The target is a ricin B lectin domain-containing protein from the mushroom *Coprinopsis cinerea*. Its site consists of strands and loops that present a hydrophobic patch, exposed backbone groups and several acidic side chains to the binder, an antibody Fv.

Target sequence: MEPGRYRVINVKGGTALDLDINNNSTVHGWAFHGGDNQLWDFEHIGDNIWTICNANTGGYLAIVNGIAGDGVKAVSWADPFEIGVPDTAFHLDLSDHGNSADGTAVQVWNASDGRNQCWVVEEA

Starting design: VH: EVQLVESGGGLVQPGGSLRLSCAASGFTLSDYLIHWVRQAPGKGLEWVASINPRRGITSYADSVKGRFTISADTSKNTAYLQMNSLRAEDTAVYYCARRDGSIFRLTEPIRDGFAYWGQGTLVTVSS VL: DIQMTQSPSSLSASVGDRVTITCRASQSIEIFVAWYQQKPGKAPKLLIYSASTLQSGVPSRFSGSRSGTDFTLTISSLQPEDFATYYCQQGQIYPFTFGQGTKVEIK

Modelled complex:
């Protein structure tokens, strides 16, 4: 995978990884519309380590407490947040079993075979 | 021991310029974001600017955009705040500050407060 | 920008009193609130981060809590060294913002 700007689409819900433009904090699923808040800059730091920045704000994709655990919410964070791929048992998860409703929370969860934990990364 | 030491404060006339320094010791500057926070006499705290010294990425408060420039010299382990077009309302003690954590992985906790502060340097903007 | 509305602006209390200071964020900031103590002529000192986590070296009489966008700093039994000004701060989203401060004075 090359560094660059991508859209990130949930396989089950069909919605995009979306930074809420009303608060610039919440990361959720939302129908793709192509706004910069739905575009993410992937940067390779080294080995399997990446940072993922929102194109609209420059905020970094992170998790609320910095430690993976089931149901821990994804958020935007001011500081660089390094993501190891794979970092073992936890995946990005569109909550409510991949609900396609706009505003469905994005979180991390122990790896499963659920399609709500699968995402297609496509050049913007 | 982590230490931050500010210097370069003083008396300056309105419209003048001043450069503050934040000398870091006990850690490598390029591993951490550096922040400037100011406090006008008898007033509260106001965040001013931040820099990622490794990437050169900067952020500024609206009150100082276009007038202040934050920078870093990693070879000297020092951050700077260049203040131009100074106004009376820029009169304050200027602190540099750092969070406890630097780069996070999913398995490490976020430590979001400013855990380290310098002792501050006073800037007085007066005729 | 995220406004942090802190109350009260000042309070008077006696040694041994329970003191409560509140801070309301103008939007969701999850747990990303820090609390600071500042004494005259000194830099701020971090007490609490992530809304409720006690910074190393800070006495256990200090605690923080969150209910939605409302955040609380509590001093369970006020000590003589706790007379100071206290600030909340959101550090999630630029620009970072502080509450207006609460001066805790001896009664």
């Amino acid at each position: 995978m090359e560094p660059g700007r991508y859209r990130v689409i949930n396989v089950k819900g069909g919605t995009a990884l979306d930074l809420d433009i009303n608060n610039n904090s919440t990361v959720h699923g939302w129908a793709f519309h192509g706004g910069d808040n739905q575009l993410w800059d992937f940067e390779h730091i080294g080995d399997n380590i990446w940072t993922i920045c929102n194109a609209n704000t420059g905020g970094y994709l992170a998790i609320v407490n910095g430690i993976a655990g089931d149901g821990v919410k994804a958020v935007s964070w001011a500081d660089p947040f390094e993501i190891g791929v794979p970092d073992t048992a936890f995946h990005l998860d569109l909550s409510d079993h991949g609900n396609s409703a706009d505003g469905t929370a994005v979180q991390v969860w122990n790896a499963s075979d659920g399609r709500n934990q699968c995402w297609v990364v496509e050049e913007a | 021991e982590v230490q931050l030491v500010e210097s370069g404060g003083g008396l300056v006339q309105p419209g003048g310029s001043l450069r503050l320094s934040c000398a870091a010791s006990g850690f490598t500057l390029s591993d951490y974001l550096i922040h400037w926070v100011r406090q006008a006499p008898g007033k509260g705290l106001e965040w001013v600017a931040s820099i990622n010294p490794r990437r050169g990425i900067t952020s500024y408060a609206d009150s100082v955009k276009g007038r202040f420039t934050i920078s870093a010299d990693t070879s000297k382990n020092t951050a700077y705040l260049q203040m131009n077009s100074l106004r009376a309302e820029d009169t304050a003690v200027y602190y540099c500050a750092r969070r406890d954590g630097s780069i996070f992985r999913l398995t490490e906790p976020i430590r979001d407060g400013f855990a380290y502060w310098g002792q501050g340097t006073l800037v007085t903007v007066s005729s | 920008d995220i406004q942090m509305t802190q109350s009260p602006s000042s309070l008077s209390a006696s040694v041994g009193d329970r003191v409560t200071i509140t801070c309301r964020a103008s939007q969701s900031i999850e747990i990303f609130v820090a609390w600071y103590q500042q004494k005259p002529g000194k830099a701020p000192k971090l007490l609490i981060y992530s809304a409720s986590t006690l910074q190393s070296g800070v006495p256990s009489r200090f605690s923080g809590s969150r209910s939605g966008t409302d955040f609380t700093l509590t001093i369970s039994s006020l000590q003589p060294e706790d007379f100071a000004t206290y600030y909340c701060q959101q550090g999630q989203i630029y620009p970072f913002t502080f509450g207006q401060g609460t001066k805790v004075e001896i009664k």

Residues are numbered sequentially along each chain, not by an antibody convention, and binder residues are marked heavy or light. Every structure described here, like every gain, loss or absence of change, is estimated by computation rather than measured.

In the starting model, heavy CDR-H3 runs along the target loop from N65 to A68 and covers target W77 and F81. Light CDR-L1 rests against target V64, and light CDR-L3 gathers around target A78. Salt bridges join heavy R55 to target E43, heavy R99 to target D79, and light E30 to target K73. Each variant is made from, and compared with, the best design so far, called the baseline.

The variant heavy T107Y/light G91F is strongly disfavored by the calculation. In the baseline, heavy T107 only grazes target G66 and I67, as light G91 does target W77 and A78. The variant cannot be placed reliably on the target, so its contacts are unknown, but one or both positions may lack room for an aromatic ring.

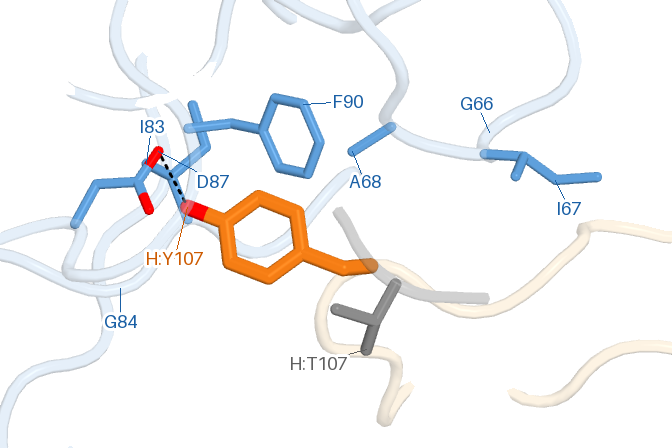
Heavy T107Y is shown near target G66, I67 and A68, with the old side chain in gray, the new one in orange and target residues in blue. Each close-up shows one of several predicted models, with close polar atoms joined by dashes; the text follows the consensus of the predictions, so the two can differ.

Heavy E108T/P109F is a much poorer predicted binder. Heavy E108 originally forms a main-chain hydrogen bond with target G66, while heavy P109 lies against target I67. No dependable arrangement emerges afterward. Threonine could in principle make the same backbone bond, so a change in loop shape, perhaps from losing the rigid proline, is a plausible cause.

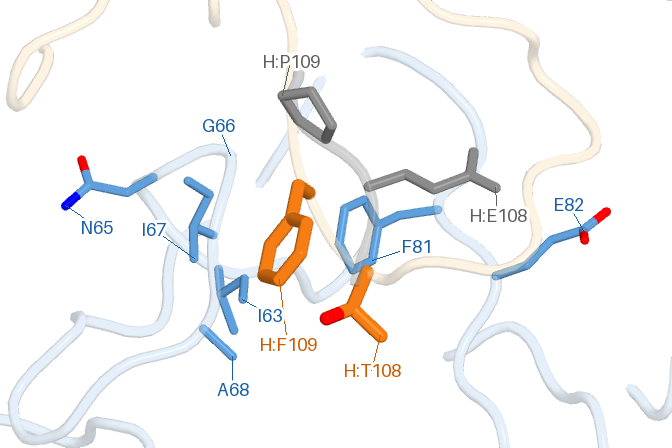
Heavy E108T/P109F is shown with target N65, G66, I67 and F81.

With heavy N52H/light E30G/light G91S, the modelled interface deteriorates sharply. Heavy N52 and light G91 make only marginal contact in the baseline, whereas light E30 leans on target V64 and pairs with target K73. Glycine has no side chain for either role, which may explain the loss, although the new complex is too uncertain to confirm it.

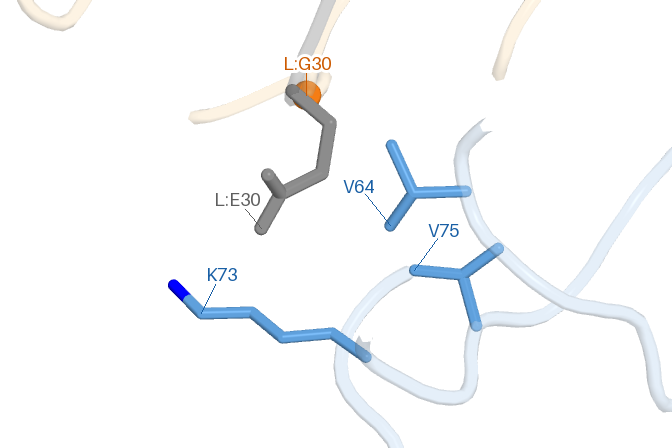
Light E30G is overlaid on the baseline pose beside target V64, K73 and V75.

Light Q27F/Y94G/F96L is also heavily disfavored. Before replacement, light Q27 lies against target N23 and hydrogen-bonds to its backbone, and light Y94 and F96 both meet target A78. The variant has no trustworthy placement. It gives up a hydrogen-bonding amide and the aromatic cover of that alanine, and either could matter.

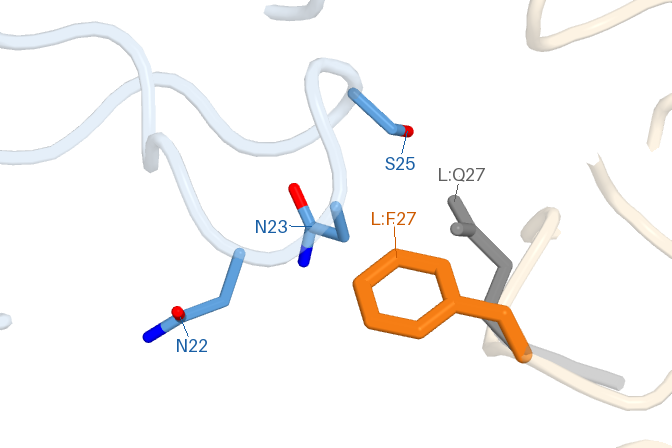
Light Q27F is superimposed on the baseline pose near target N22, N23 and S25.

Heavy L106V/light E30R makes a far poorer predicted binder. Heavy L106 reaches target I63 and F81 while its backbone bonds to target A68. The new contacts cannot be established, but the shorter valine may fall short of this hydrophobic surface, and light R30 would bring a like charge toward target K73 in place of a salt bridge.

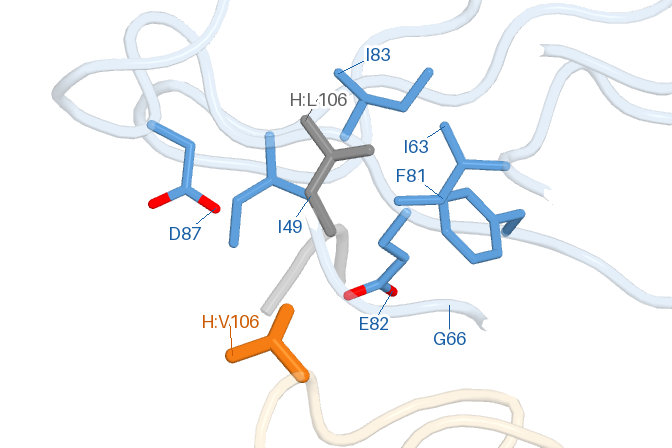
Heavy L106V is laid onto the baseline pose among target I49, I63 and F81.

For heavy E108D/heavy P109L/light E30F, the modelled interface deteriorates greatly. The original heavy residues follow target G66 and I67, and light E30 supplies the charge opposite target K73. The variant settles into no convincing orientation, possibly because it loosens the heavy loop and removes a salt bridge at once.

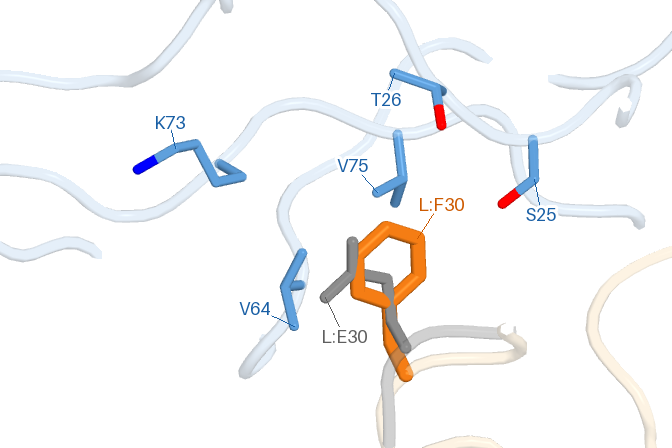
Light E30F appears with target V64, K73 and V75.

Heavy R55Y/light F32R is strongly disfavored by the calculation. In the baseline, heavy R55 pairs with target E43, and light F32 sits on target V64, V75 and W77. Tyrosine lacks the charge for the first role, and arginine seems ill suited to the nonpolar surface of the second. Without a reliable model of the variant, both explanations remain inferences.

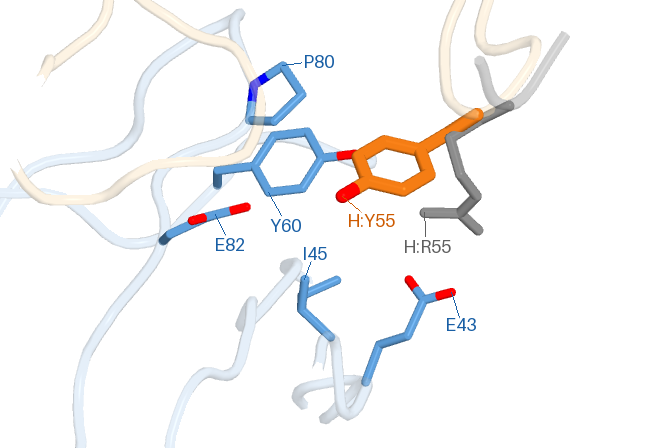
Heavy R55Y is overlaid on the baseline pose near target E43, Y60 and P80.

Heavy R99D/light Y94L is a much poorer predicted binder. Heavy R99 lies against target W77 and forms a salt bridge with target D79, while light Y94 covers target A78. The resulting geometry is unresolved, but an aspartate facing target D79 would be expected to turn attraction into repulsion.

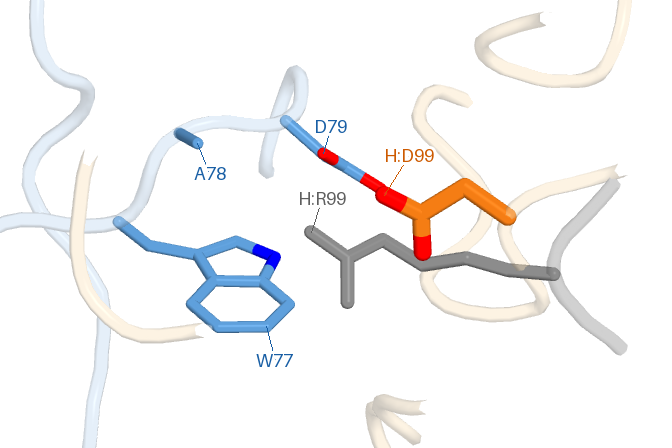
Heavy R99D is superimposed on the baseline pose beside target W77, A78 and D79.

Light S28T/I93T is disfavored, though less severely than the preceding variants. Light S28 just brushes target S25, whereas light I93 rests on target N24 and S25. The smaller, more polar threonine may cover that loop less well than isoleucine, but the variant's position is too uncertain to tell.

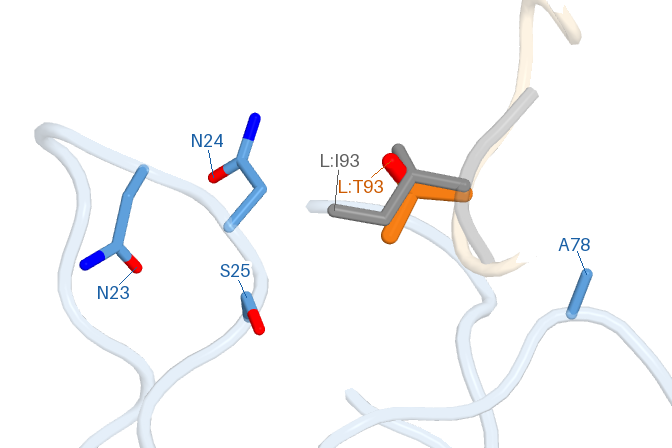
Light I93T is shown with target N23, N24, S25 and A78.

With heavy R55Q/light Y94Q, the modelled interface deteriorates markedly. Glutamine can replace neither the charge that heavy R55 offers target E43 nor the ring that light Y94 sets against target A78. No credible complex is obtained, suggesting that hydrogen-bonding capacity alone is insufficient at one or both positions.

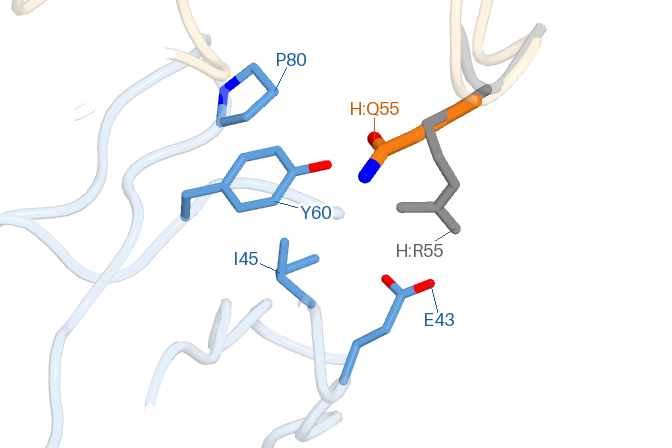
Heavy R55Q is laid onto the baseline pose near target E43, I45 and Y60.

Heavy I103G/F104R/L106M is a better predicted binder and becomes the baseline. Heavy M106 preserves the leucine's contacts with target I63 and F81, along with the backbone bond to target A68. Heavy G103 and R104 only skim target E82, giving up the earlier packing on target E82 and F81 and a backbone bond to the glutamate. Elsewhere, heavy R105 now meets target I49, and light E30 reaches target V75. Glycine may let the loop resettle while the long, flexible methionine maintains its hydrophobic anchorage, but no single replacement can be credited.

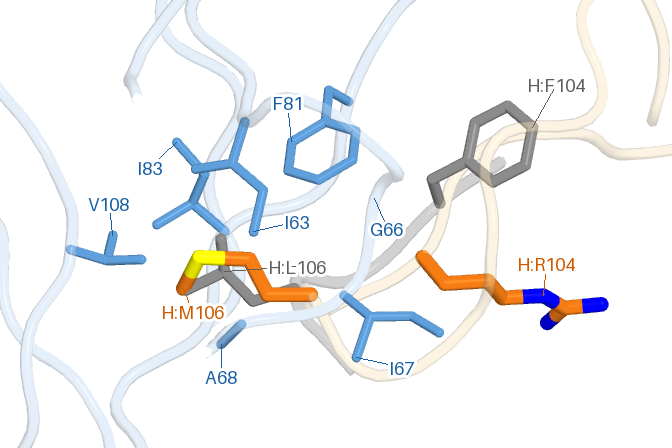
Heavy F104R/L106M is shown with target I63, A68 and F81.

Heavy R55W/D112H is strongly disfavored relative to this new baseline. Heavy W55 loses the arginine's packing and salt bridge with target E43, making only glancing contact with target E43 and I45. Heavy H112 stays against target W77, as the aspartate does. Light G91 and Y94 gain hydrogen bonds to target W77 and D79, respectively, while light Q92 loses its packing on target W77. The missing charge pair is a likely cause, although it is not tested alone.

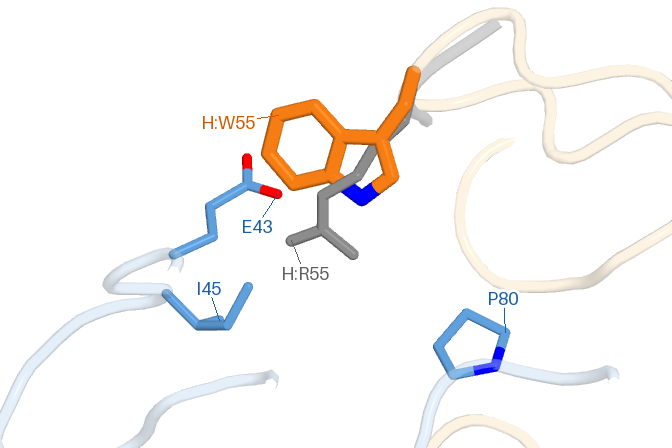
Heavy R55W appears beside target E43, I45 and P80.

With heavy I57V/G101R, the modelled interface improves, and both replacements are carried forward. Heavy G101 has no persistent target contact, but the arginine forms a salt bridge with target E82. Heavy G103 also gains a main-chain hydrogen bond to that glutamate. Heavy V57 gives up the isoleucine's faint contact with target Y60, and packing is lost between heavy L33 and target D79, light E30 and target V75, and light Q92 and target W77. The new polar interactions probably outweigh these losses, though a contribution from the valine cannot be excluded.

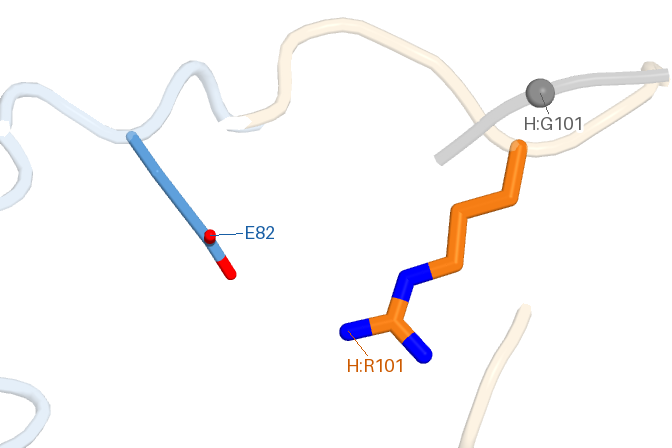
Heavy G101R is shown with target E82.

Heavy N52M/heavy P109L/light G91L is a far poorer predicted binder, leaving the baseline unchanged. Heavy M52 turns a marginal contact with target P80 into packing, and heavy L109 keeps the proline's contact with target I67. Light L91 forms a backbone hydrogen bond to target W77, which the glycine scarcely reaches. These contacts do not explain the decline. Replacing proline or glycine may carry a cost in loop conformation.

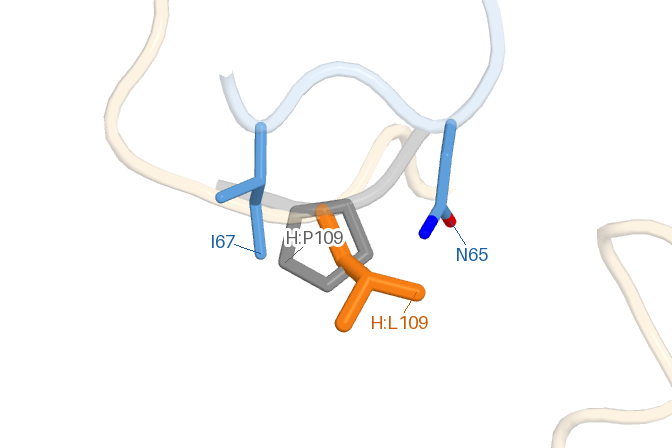
Heavy P109L is shown beside target N65 and I67.

The best design overall therefore carries heavy I57V/G101R/I103G/F104R/L106M, with the light chain unaltered. It is a far better predicted binder than the starting design, and its interface is modelled with moderate confidence.

Final design: VH: EVQLVESGGGLVQPGGSLRLSCAASGFTLSDYLIHWVRQAPGKGLEWVASINPRRGVTSYADSVKGRFTISADTSKNTAYLQMNSLRAEDTAVYYCARRDRSGRRMTEPIRDGFAYWGQGTLVTVSS VL: DIQMTQSPSSLSASVGDRVTITCRASQSIEIFVAWYQQKPGKAPKLLIYSASTLQSGVPSRFSGSRSGTDFTLTISSLQPEDFATYYCQQGQIYPFTFGQGTKVEIK

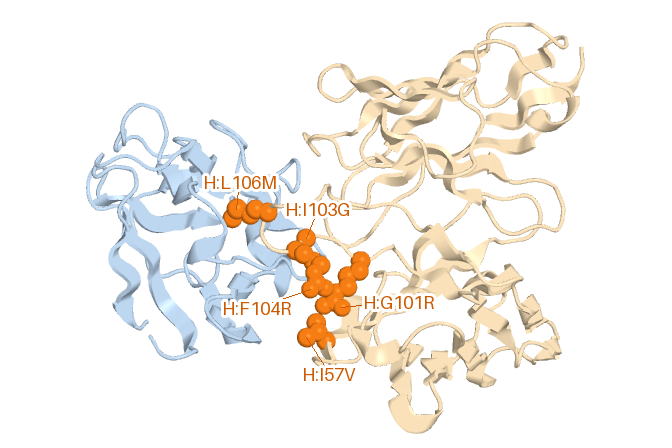
The whole final complex is shown with the target in pale blue, the binder in pale orange and the side chains that differ from the start as orange spheres.

For this target, the predictions favor complementary charges around a hydrophobic center. Arginines at heavy 55, 99 and 101 meet target E43, D79 and E82, and a glutamate at light 30 meets target K73. The center suits a long nonpolar side chain at heavy 106, methionine or leucine, against target I63 and F81, together with heavy I110 on target W77 and F81. On the light side, I31 covers target V64, F32 covers target V75 and W77, and the rings of Y94 and F96 meet target A78. Main-chain hydrogen bonds from heavy 103, 105, 106 and 110 hold CDR-H3 in place, while light Q27 and Q92 supply polar contacts around target N23, S25 and S76.

The predictions disfavor variants that remove or reverse the charge pairs, strip the light chain's aromatic contacts, replace heavy P109 or enlarge light G91. Because every variant combines replacements, these cautions describe patterns rather than isolated effects. The favored course is to preserve those features and vary the stretch of heavy CDR-H3 from 101 to 106, keeping its hydrophobic anchor and presenting a positive charge to target E82.